# Helical minibinder substitutions against molybdopterin adenylyltransferase

This site on bacterial molybdopterin adenylyltransferase poses a problem of mixed chemistry. Nonpolar proline, leucine and phenylalanine side chains lie among amides, a hydroxyl and charged groups. A binder has to cover the nonpolar surface while compensating any polar group it cuts off from water.

Target sequence: MKLTAAVLTISDSSFRGSREDLSGPRLQQCLKDAGFEIVLTKTLPDEAQQIAAALRTAAAQARCVVTTGGTGISARDVTPEATRKVCERLLDGVAELMRAEGLKQTPFAALSRGVCGTIGASLVLNLPGNPAGANQSLKAVLPLIPHALDLLAGKTEH

Starting binder, 64 residues: HHHLYTEEELDEMEENYEDMLEEEMEELEEQGGDPDFIEAIRAALAEELAEFREFFEELRRRNQ

A model of the two together, with the target as the first chain:
């Protein structure tokens, strides 16, 4: 199975161009280093319907879809809600692992609402918007991703 | 809040955060790439560290 990935940046300011997306390019490199081919990158505003539509489109093109941004507790943070709407199943343990690893560095990790779920044979993973949190969170769960993708493709070996 | 964290635990968490940021900068510099992007990341991580230190100073004040 080819390891393909999409990186979606969810940020009103990055979408408008008033702030440079620092997390997306870093995540792309992290995924490339792990053997993924980046087949889609996109920047979106913090709008639930646009996020949900982009997740469906990205999952049709890539096996691993990561988002960065919109996972906090502010009124504009809606990425987890949009993600839950399009996912068939949620992997609560993956989200718990990201938070557990983050808690080693900061109690603020407890405020993260990111989720992980499936759309068909693809995974969707919500990451924090800040560069340090996004990179740390992805690294914490990245070793599991190729195996999870094999299971979704119907492989029975663990 | 004082019952949740000892002064030693706060020191360790702050050190872990600083170590994480230093490791990320080392990896970014080893990979190379666009110097302007690397500098922008360095600045963003410095801001994150400053905000984190202010938070820990506030927690320490509450322990007094």
């Amino acid at each position: 199975m080819k390891l393909t990935a999409a990186v979606l940046t969810i940020s009103d300011s990055s979408f408008r161009g008033s702030r440079e997306d620092l997390s997306g390019p870093r995540l792309q490199q992290c995924l490339k280093d792990a053997g993924f081919e980046i087949v889609l990158t996109k920047t979106l505003p913090d709008e639930a319907q646009q996020i949900a539509a982009a997740l469906r489109t990205a999952a049709a093109q890539a096996r691993c879809v990561v988002t960065t941004g919109g996972t906090g507790i502010s009124a504009r943070d809606v990425t987890p809600e949009a993600t839950r709407k399009v996912c068939e199943r949620l992997l609560d343990g993956v989200a718990e692992l990201m938070r557990a690893e983050g808690l080693k560095q900061t109690p603020f990790a407890a405020l993260s609402r990111g989720v992980c779920g499936t759309i068909g044979a693809s995974l969707v993973l919500n990451l924090p918007g800040n560069p340090a949190g996004a990179n740390q969170s992805l690294k914490a769960v990245l070793p599991l991703i190729p195996h999870a993708l094999d299971l979704l493709a119907g492989k029975t070996e663990h | 809040h004082h019952h949740l964290y000892t002064e030693e635990e706060l020191d360790e968490m702050e050190e872990n955060y600083e170590d994480m940021l230093e490791e990320e900068m080392e990896e970014l510099e080893e990979q190379g790439g666009d110097p302007d992007f690397i500098e922008a990341i360095r600045a963003a991580l410095a801001e994150e560290l400053a905000e984190f230190r202010e938070f820990f100073e506030e927690l320490r004040r509450r322990n007094q």

All structures and binding effects described here are computed by structure prediction, not measured at the bench.

The binder starts with two helices on the site. Helix 1 runs from target Lys104–Pro107, past Asn135 and Gln136, to Arg26 and Asp33. Helix 2 returns from target Leu22 and Pro25, past Asn130–Ala132, to Gln105–Phe108. Each variant is made from, and compared with, the best design so far, called the incumbent. Substitutions always refer to the binder.

## Gln31Val

Gln31, in helix 1, hydrogen-bonds to target Arg26 and Asp33. With valine there, the variant scores below the incumbent. It has no reliable modelled position on the target, so its contacts are unknown. Valine is short and has no side-chain donor or acceptor, which probably costs it those bonds.

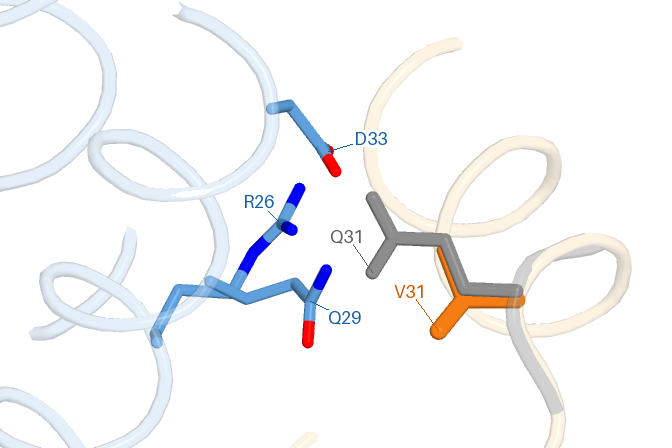
Gln31Val beside target Arg26, Gln29 and Asp33, with the old side chain in gray, the new one in orange and target residues in blue. Dashes in these pictures mark polar contacts in a single prediction; the discussion ignores those that don't recur across predictions.

## Leu21Gly/Glu24Leu/Leu28Phe/Phe37Tyr

In helix 1, Leu21 grazes target Ala132, Glu24 hydrogen-bonds to target Asn135, and Leu28 brushes target Arg26. Phe37, in helix 2, rests on target Leu22 and Pro25. Together, the substitutions are predicted to diminish binding, and no dependable complex emerges. Glycine may weaken the helix, and leucine cannot make glutamate's hydrogen bond, but neither effect is isolated.

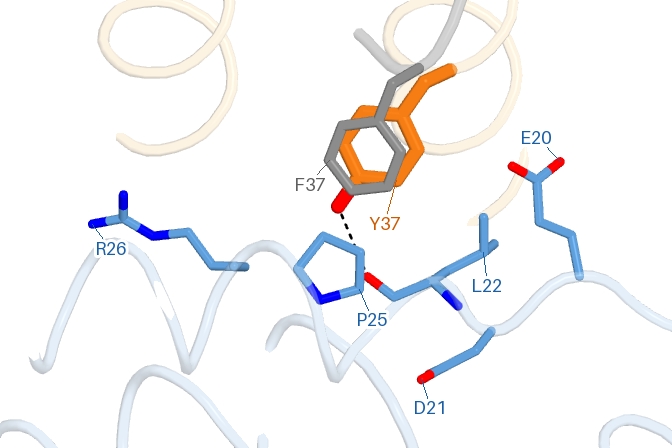
Phe37Tyr with target Glu20, Asp21, Leu22, Pro25 and Arg26.

## Met13Phe/Tyr17Leu/Glu24Tyr/Phe55Leu

Binder Met13, Tyr17 and Phe55 together cover target Gln105–Phe108, while binder Glu24 bonds to target Asn135. The variant scores below the incumbent, and its placement is uncertain. Reshaping several neighbouring side chains may spoil their fit, or tyrosine may be too bulky for position 24.

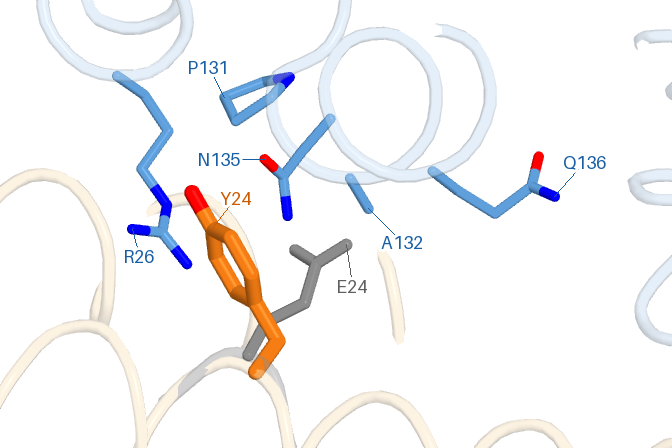
Glu24Tyr, overlaid on the earlier design's pose, with target Arg26, Pro131, Ala132, Asn135 and Gln136.

## Gln31Thr/Phe37Pro/Glu48Asp/Phe52Arg

Binder Gln31 bonds to target Arg26 and Asp33. Along helix 2, Phe37 covers target Leu22 and Pro25, Glu48 hydrogen-bonds to target Asn130, and Phe52 lies against target Gln105 and Thr106. This set is predicted to diminish binding, with no clear docking arrangement. Proline is one plausible cause, since it removes an aromatic face and can distort a helix.

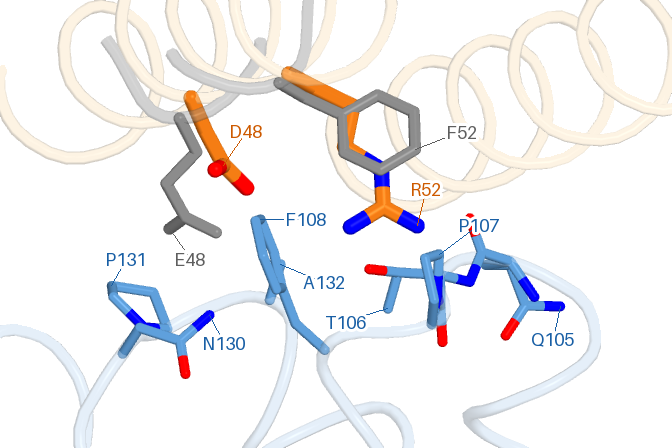
Glu48Asp/Phe52Arg, overlaid on the earlier design's pose, with target Gln105–Phe108 and Asn130–Ala132.

## Asp19Ala

Asp19 sits in helix 1 and makes no lasting contact with the target. Alanine scores about level with the incumbent and is not kept. It also stays clear of the target, which likely explains the indifference.

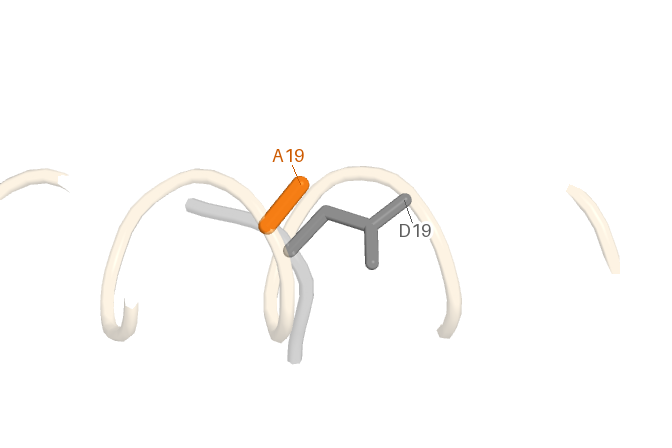
Asp19Ala, with no target residue near enough to draw.

## Glu48Leu

Binder Glu48 lies against target Asn130, a loop residue, and hydrogen-bonds to it. Leucine is predicted to diminish binding, and the model cannot place the variant with confidence. A nonpolar side chain would presumably leave the target's amide without its partner.

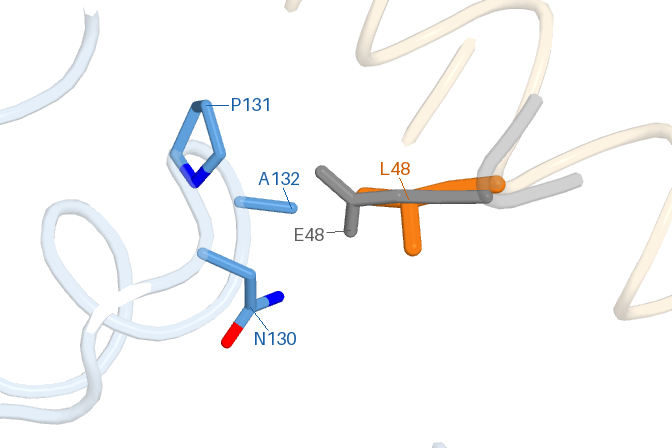
Glu48Leu, overlaid on the earlier design's pose, with target Asn130, Pro131 and Ala132.

## Phe52Gln

In helix 2, Phe52 presses its ring against target Gln105 and Thr106. The glutamine variant scores far above the starting design and becomes the incumbent.

Gln52 hydrogen-bonds to target Thr106. The likely lesson is that the ring covers polar groups without satisfying them, whereas an amide can both donate and accept hydrogen bonds. Other contacts also differ in this incumbent: binder Glu24 forms a salt bridge with target Arg26, and binder Glu48 adds a bond to the backbone of target Ala132. The benefit may therefore extend beyond the local bond.

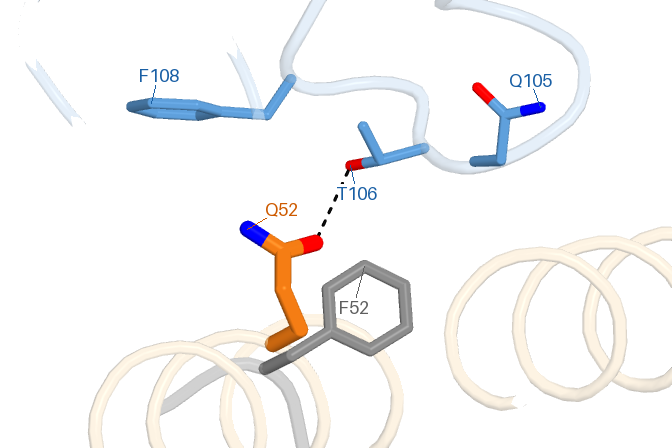
Phe52Gln with target Gln105, Thr106 and Phe108.

## Met13Ala/Glu24Asp/Gln31His/Ile41Leu

Binder Met13 now touches target Pro107, and Glu24 pairs with target Arg26. Binder Gln31 meets target Gln29 and Asp33, while Ile41 rests on target Leu22 and Arg26. The variant scores far below the incumbent and yields no trustworthy complex. Lost packing at position 13 or altered shape at 31 and 41 could contribute, but the substitutions cannot be judged separately.

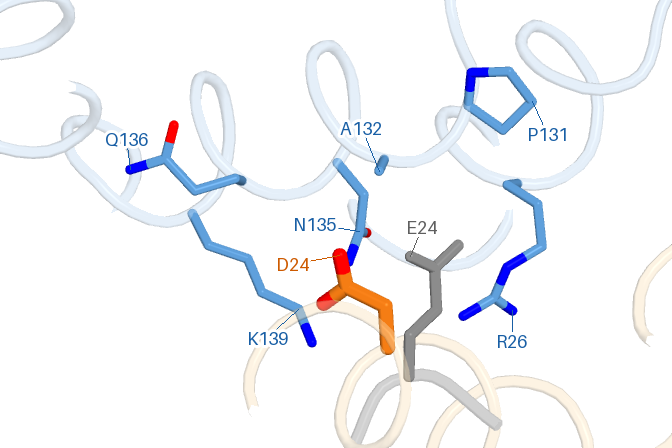
Glu24Asp, overlaid on the earlier design's pose, with target residues including Arg26, Asn135 and Lys139.

## Leu45Asn

Leu45, in helix 2, sits against target Ala132. Asparagine leaves predicted binding about unchanged, so the incumbent stays. Asn45 only skims Ala132, while binder Ile41 gains contact with target Pro131. Binder Glu24 and Gln31 lose their packing against target Asn135 and Gln29, respectively, and Glu48 loses its bond to the target backbone. These shifts may offset one another, and a large hydrophobic residue seems unnecessary here.

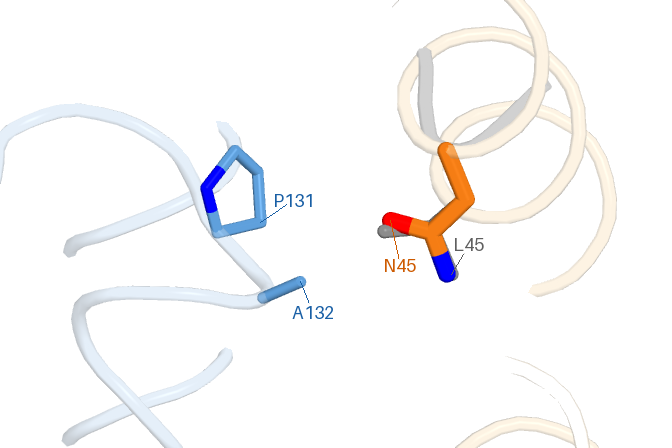
Leu45Asn with target Pro131 and Ala132.

## Glu24His/Gln31Gly/Ala44Gln/Glu48His

Binder Glu24, Gln31 and Glu48 make polar contacts with target Arg26, Asp33 and Asn130, respectively. Binder Ala44 lightly touches target Leu22 and Pro131. The combination is predicted to diminish binding sharply, leaving the binder's position unresolved. Removing both carboxylates and the amide plausibly dismantles much of the polar network.

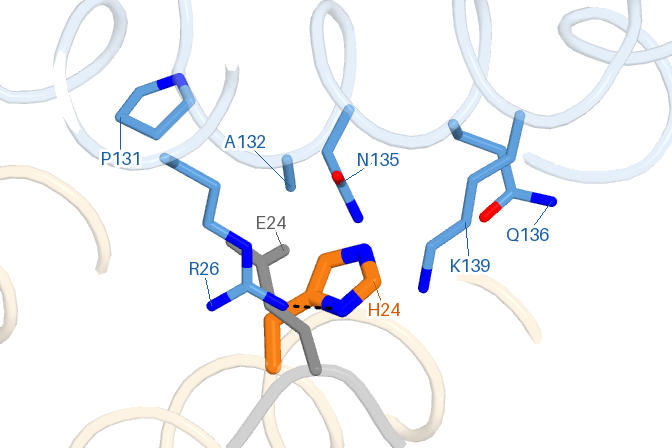
Glu24His with target Arg26, Pro131, Ala132, Asn135, Gln136 and Lys139.

## Met20Val

Met20, in helix 1, lies against target Gln105 and Gln136. Valine scores below the incumbent. It touches the same glutamines, but binder Glu24 trades its salt bridge with target Arg26 for a hydrogen bond to target Asn135. The cost may come from that exchange, or from the poorer fit of β-branched valine in a helix.

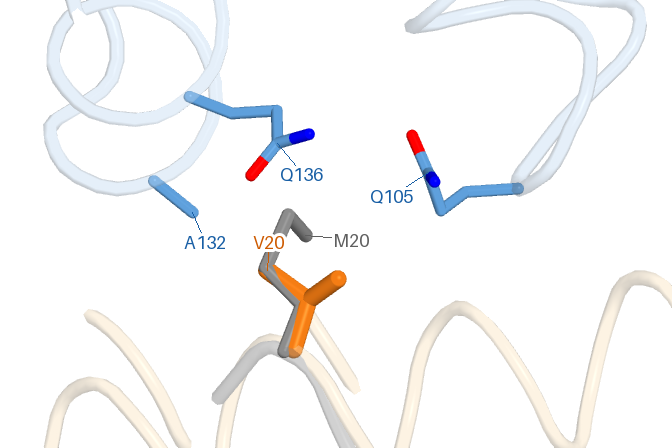
Met20Val with target Gln105, Ala132 and Gln136.

## Glu54Ala

Glu54, in helix 2, has no persistent partner on the target. The alanine variant scores on a par with the incumbent and is not adopted. Ala54 finds no partner either, suggesting that this charge matters little to the interface.

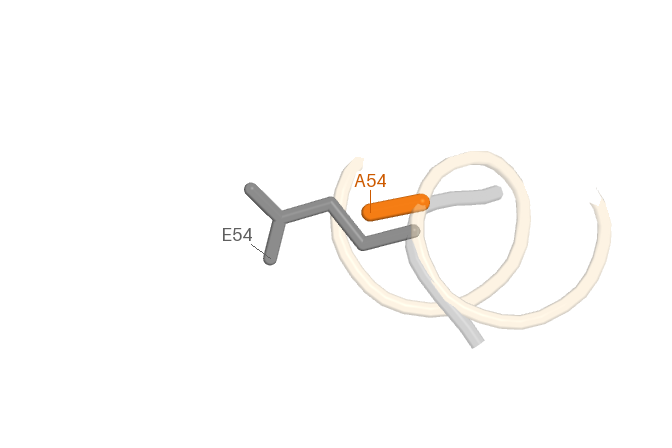
Glu54Ala, with no target residue close enough to show.

## Gln31Ser/Ala40Arg/Glu48Asp/Phe56Met

Binder Gln31 contacts target Gln29 and Asp33, and Ala40 grazes target Glu20 and Leu22. Binder Glu48 bonds to target Asn130 and Ala132, and Phe56 rests on target Pro107. This variant scores below the incumbent.

Ser31 loses steady contact with the target, while Arg40 gains a salt bridge to target Glu20. Asp48 and Met56 keep their predecessors' partners. Binder Leu45 reaches target Pro131, and Gln52 moves its bond from target Thr106 to the backbone of Gln105. The changes at 31 and 52 may outweigh the added salt bridge.

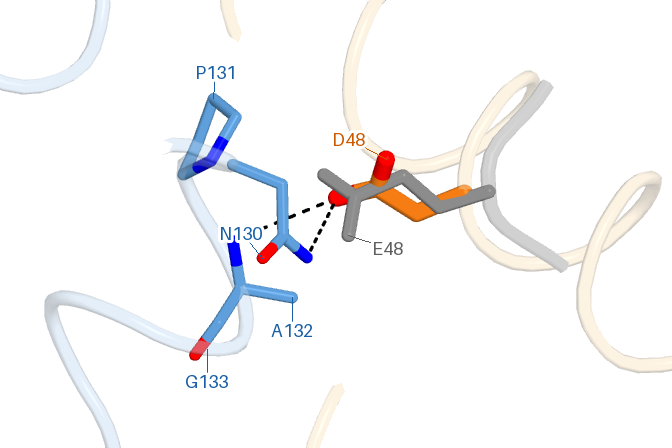
Glu48Asp with target Asn130, Pro131, Ala132 and Gly133.

## Glu24Asn/Ala40Arg/Glu48Asp/Phe56Met

The same helix 2 substitutions, facing target Glu20, Asn130 and Pro107, now accompany a change at binder Glu24, which pairs with target Arg26 and touches Asn135. The result scores far below the incumbent.

Asn24 hydrogen-bonds to target Asn135 but cannot form the salt bridge. Arg40 again pairs with target Glu20, Met56 stays on target Pro107, and Asp48 keeps only its bond to target Asn130. Comparison with the previous variant suggests that the charge at 24 matters, although the two also differ at 31.

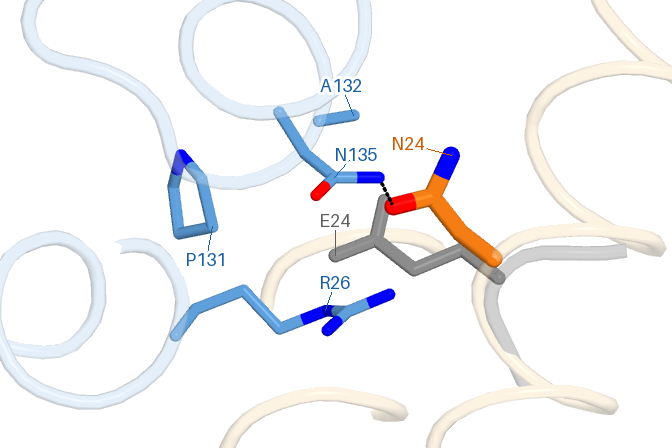
Glu24Asn with target Arg26, Pro131, Ala132 and Asn135.

## Phe55Met

Phe55, late in helix 2, covers target Pro107 and Phe108. Methionine makes little difference to predicted binding and is not carried forward. It retains only the Phe108 contact, so an aromatic ring appears dispensable here.

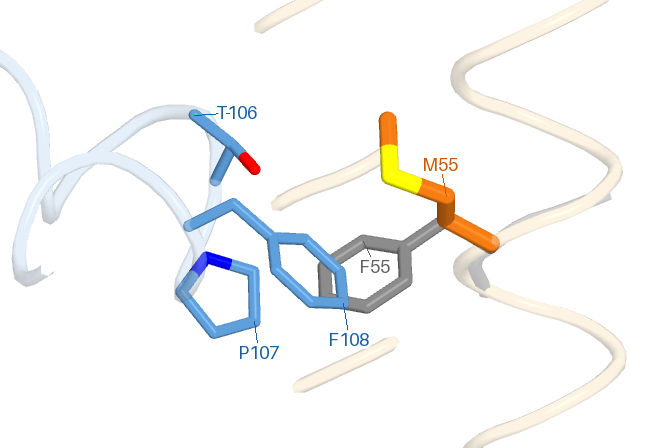
Phe55Met with target Thr106, Pro107 and Phe108.

## Met13Tyr/Asn16Leu/Met20Gln/Glu48Ile

Binder Met13 touches target Pro107, Asn16 bonds to the backbone of target Lys104, and Met20 lies on target Gln105 and Gln136. Binder Glu48 holds target Asn130 and Ala132. These substitutions are predicted to diminish binding greatly, and no convincing bound structure results. Placing hydrocarbon side chains at the hydrogen-bonding positions 16 and 48 is a likely contributor.

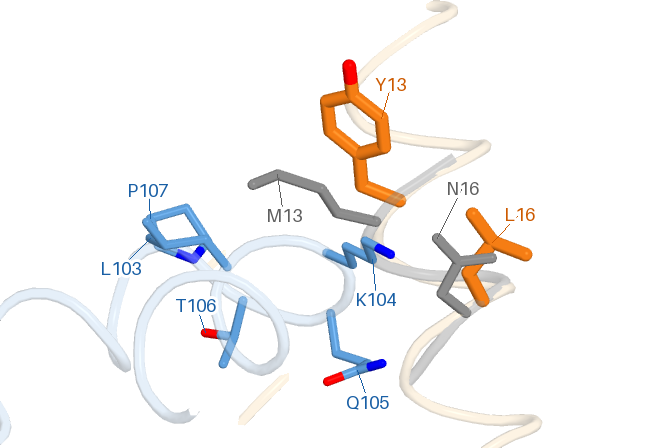
Met13Tyr/Asn16Leu, overlaid on the earlier design's pose, with target Leu103–Pro107.

## Glu48Leu in the Gln52 background

In this background, binder Glu48 bonds to both target Asn130 and the backbone of Ala132. Leucine alone scores far below the incumbent, again without a reliable placement. Its cost in both backgrounds supports the inference that this spot needs a hydrogen-bond acceptor.

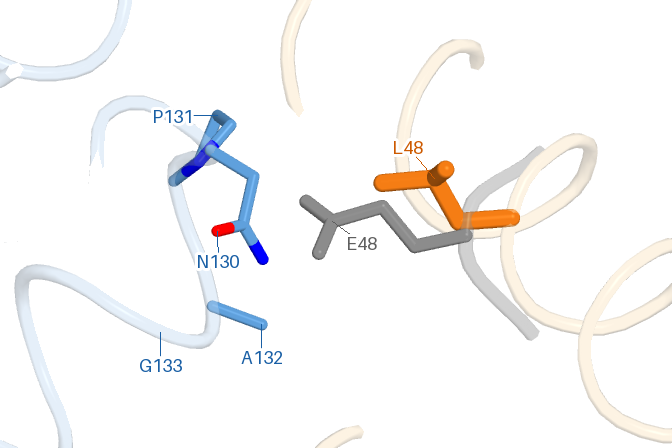
Glu48Leu, overlaid on the earlier design's pose, with target Asn130–Gly133.

## Glu24Asp/Leu45Asn/Glu48Asp/Phe55Ala

Binder Glu24 pairs with target Arg26, Leu45 touches target Ala132, Glu48 bonds to target Asn130 and Ala132, and Phe55 covers target Pro107 and Phe108. The set is predicted to boost binding, and this variant becomes the incumbent.

Asp24 keeps the salt bridge and hydrogen-bonds to target Asn135, while Asp48 retains the Asn130 bond. Asn45 grazes target Ala132, and Ala55 still touches target Phe108. Binder Ile41, Phe56 and Leu59 gain contacts with target Pro131, Thr106 and Phe108, respectively, though binder Met20 leaves target Gln105.

Shorter side chains may let helix 2 settle against the target while preserving both acids. No single substitution earns the credit: Leu45Asn alone is neutral, and each aspartate also appears in lower-scoring combinations.

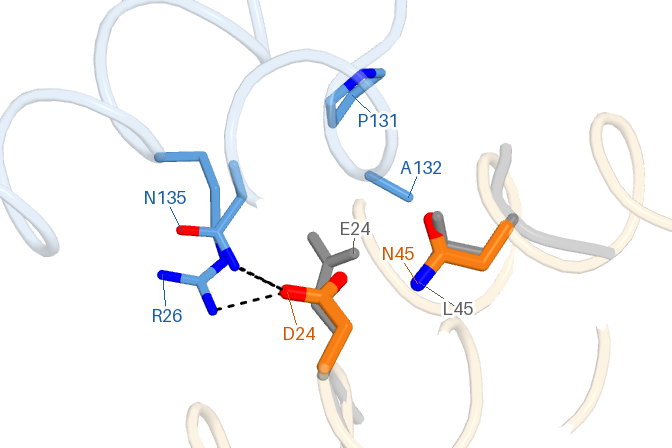
Glu24Asp/Leu45Asn with target Arg26, Pro131, Ala132 and Asn135.

## Glu24Asp/Leu45Asn/Glu48Asp/Phe52Gln/Phe55Ala

The best design overall carries these five substitutions. It scores far above the starting design, and its interface is predicted with confidence.

Final sequence: HHHLYTEEELDEMEENYEDMLEEDMEELEEQGGDPDFIEAIRAANAEDLAEQREAFEELRRRNQ

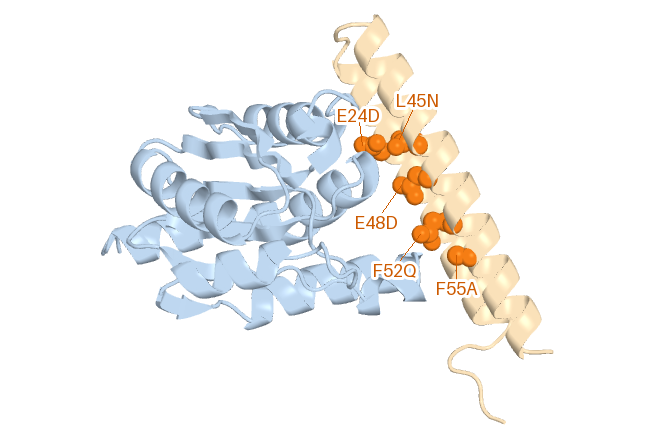
The whole final complex, with the target in pale blue, the binder in pale orange and side chains that differ from the start as orange spheres.

## What this target wants from a binder

The predictions favor polar partners across the middle of the site. The clearest cases are glutamine at binder position 52, facing target Thr106, and an acid at 48, facing target Asn130. They also favor an acid at 24 for target Arg26 and glutamine at 31 for target Asp33. Binder Asn16 bonds to the backbone of target Lys104, and Glu27 pairs with target Arg26 and Lys139, although neither is tested alone.

Hydrophobic contacts complete the modelled interface. Binder Phe37 and Ile41 together cover target Leu22, Pro25 and Pro131, while binder Met13, Phe56 and Leu59 gather around target Pro107 and Phe108. Methionine is preferred to valine at binder position 20, whereas 45 and 55 tolerate smaller residues.

The predictions argue against phenylalanine at 52, leucine at 48 and valine at 31. Every variant lacking the acid at 24 also scores lower, though always with other substitutions present. On this site, they favor preserving existing polar bonds over exchanging them for more hydrophobic surface.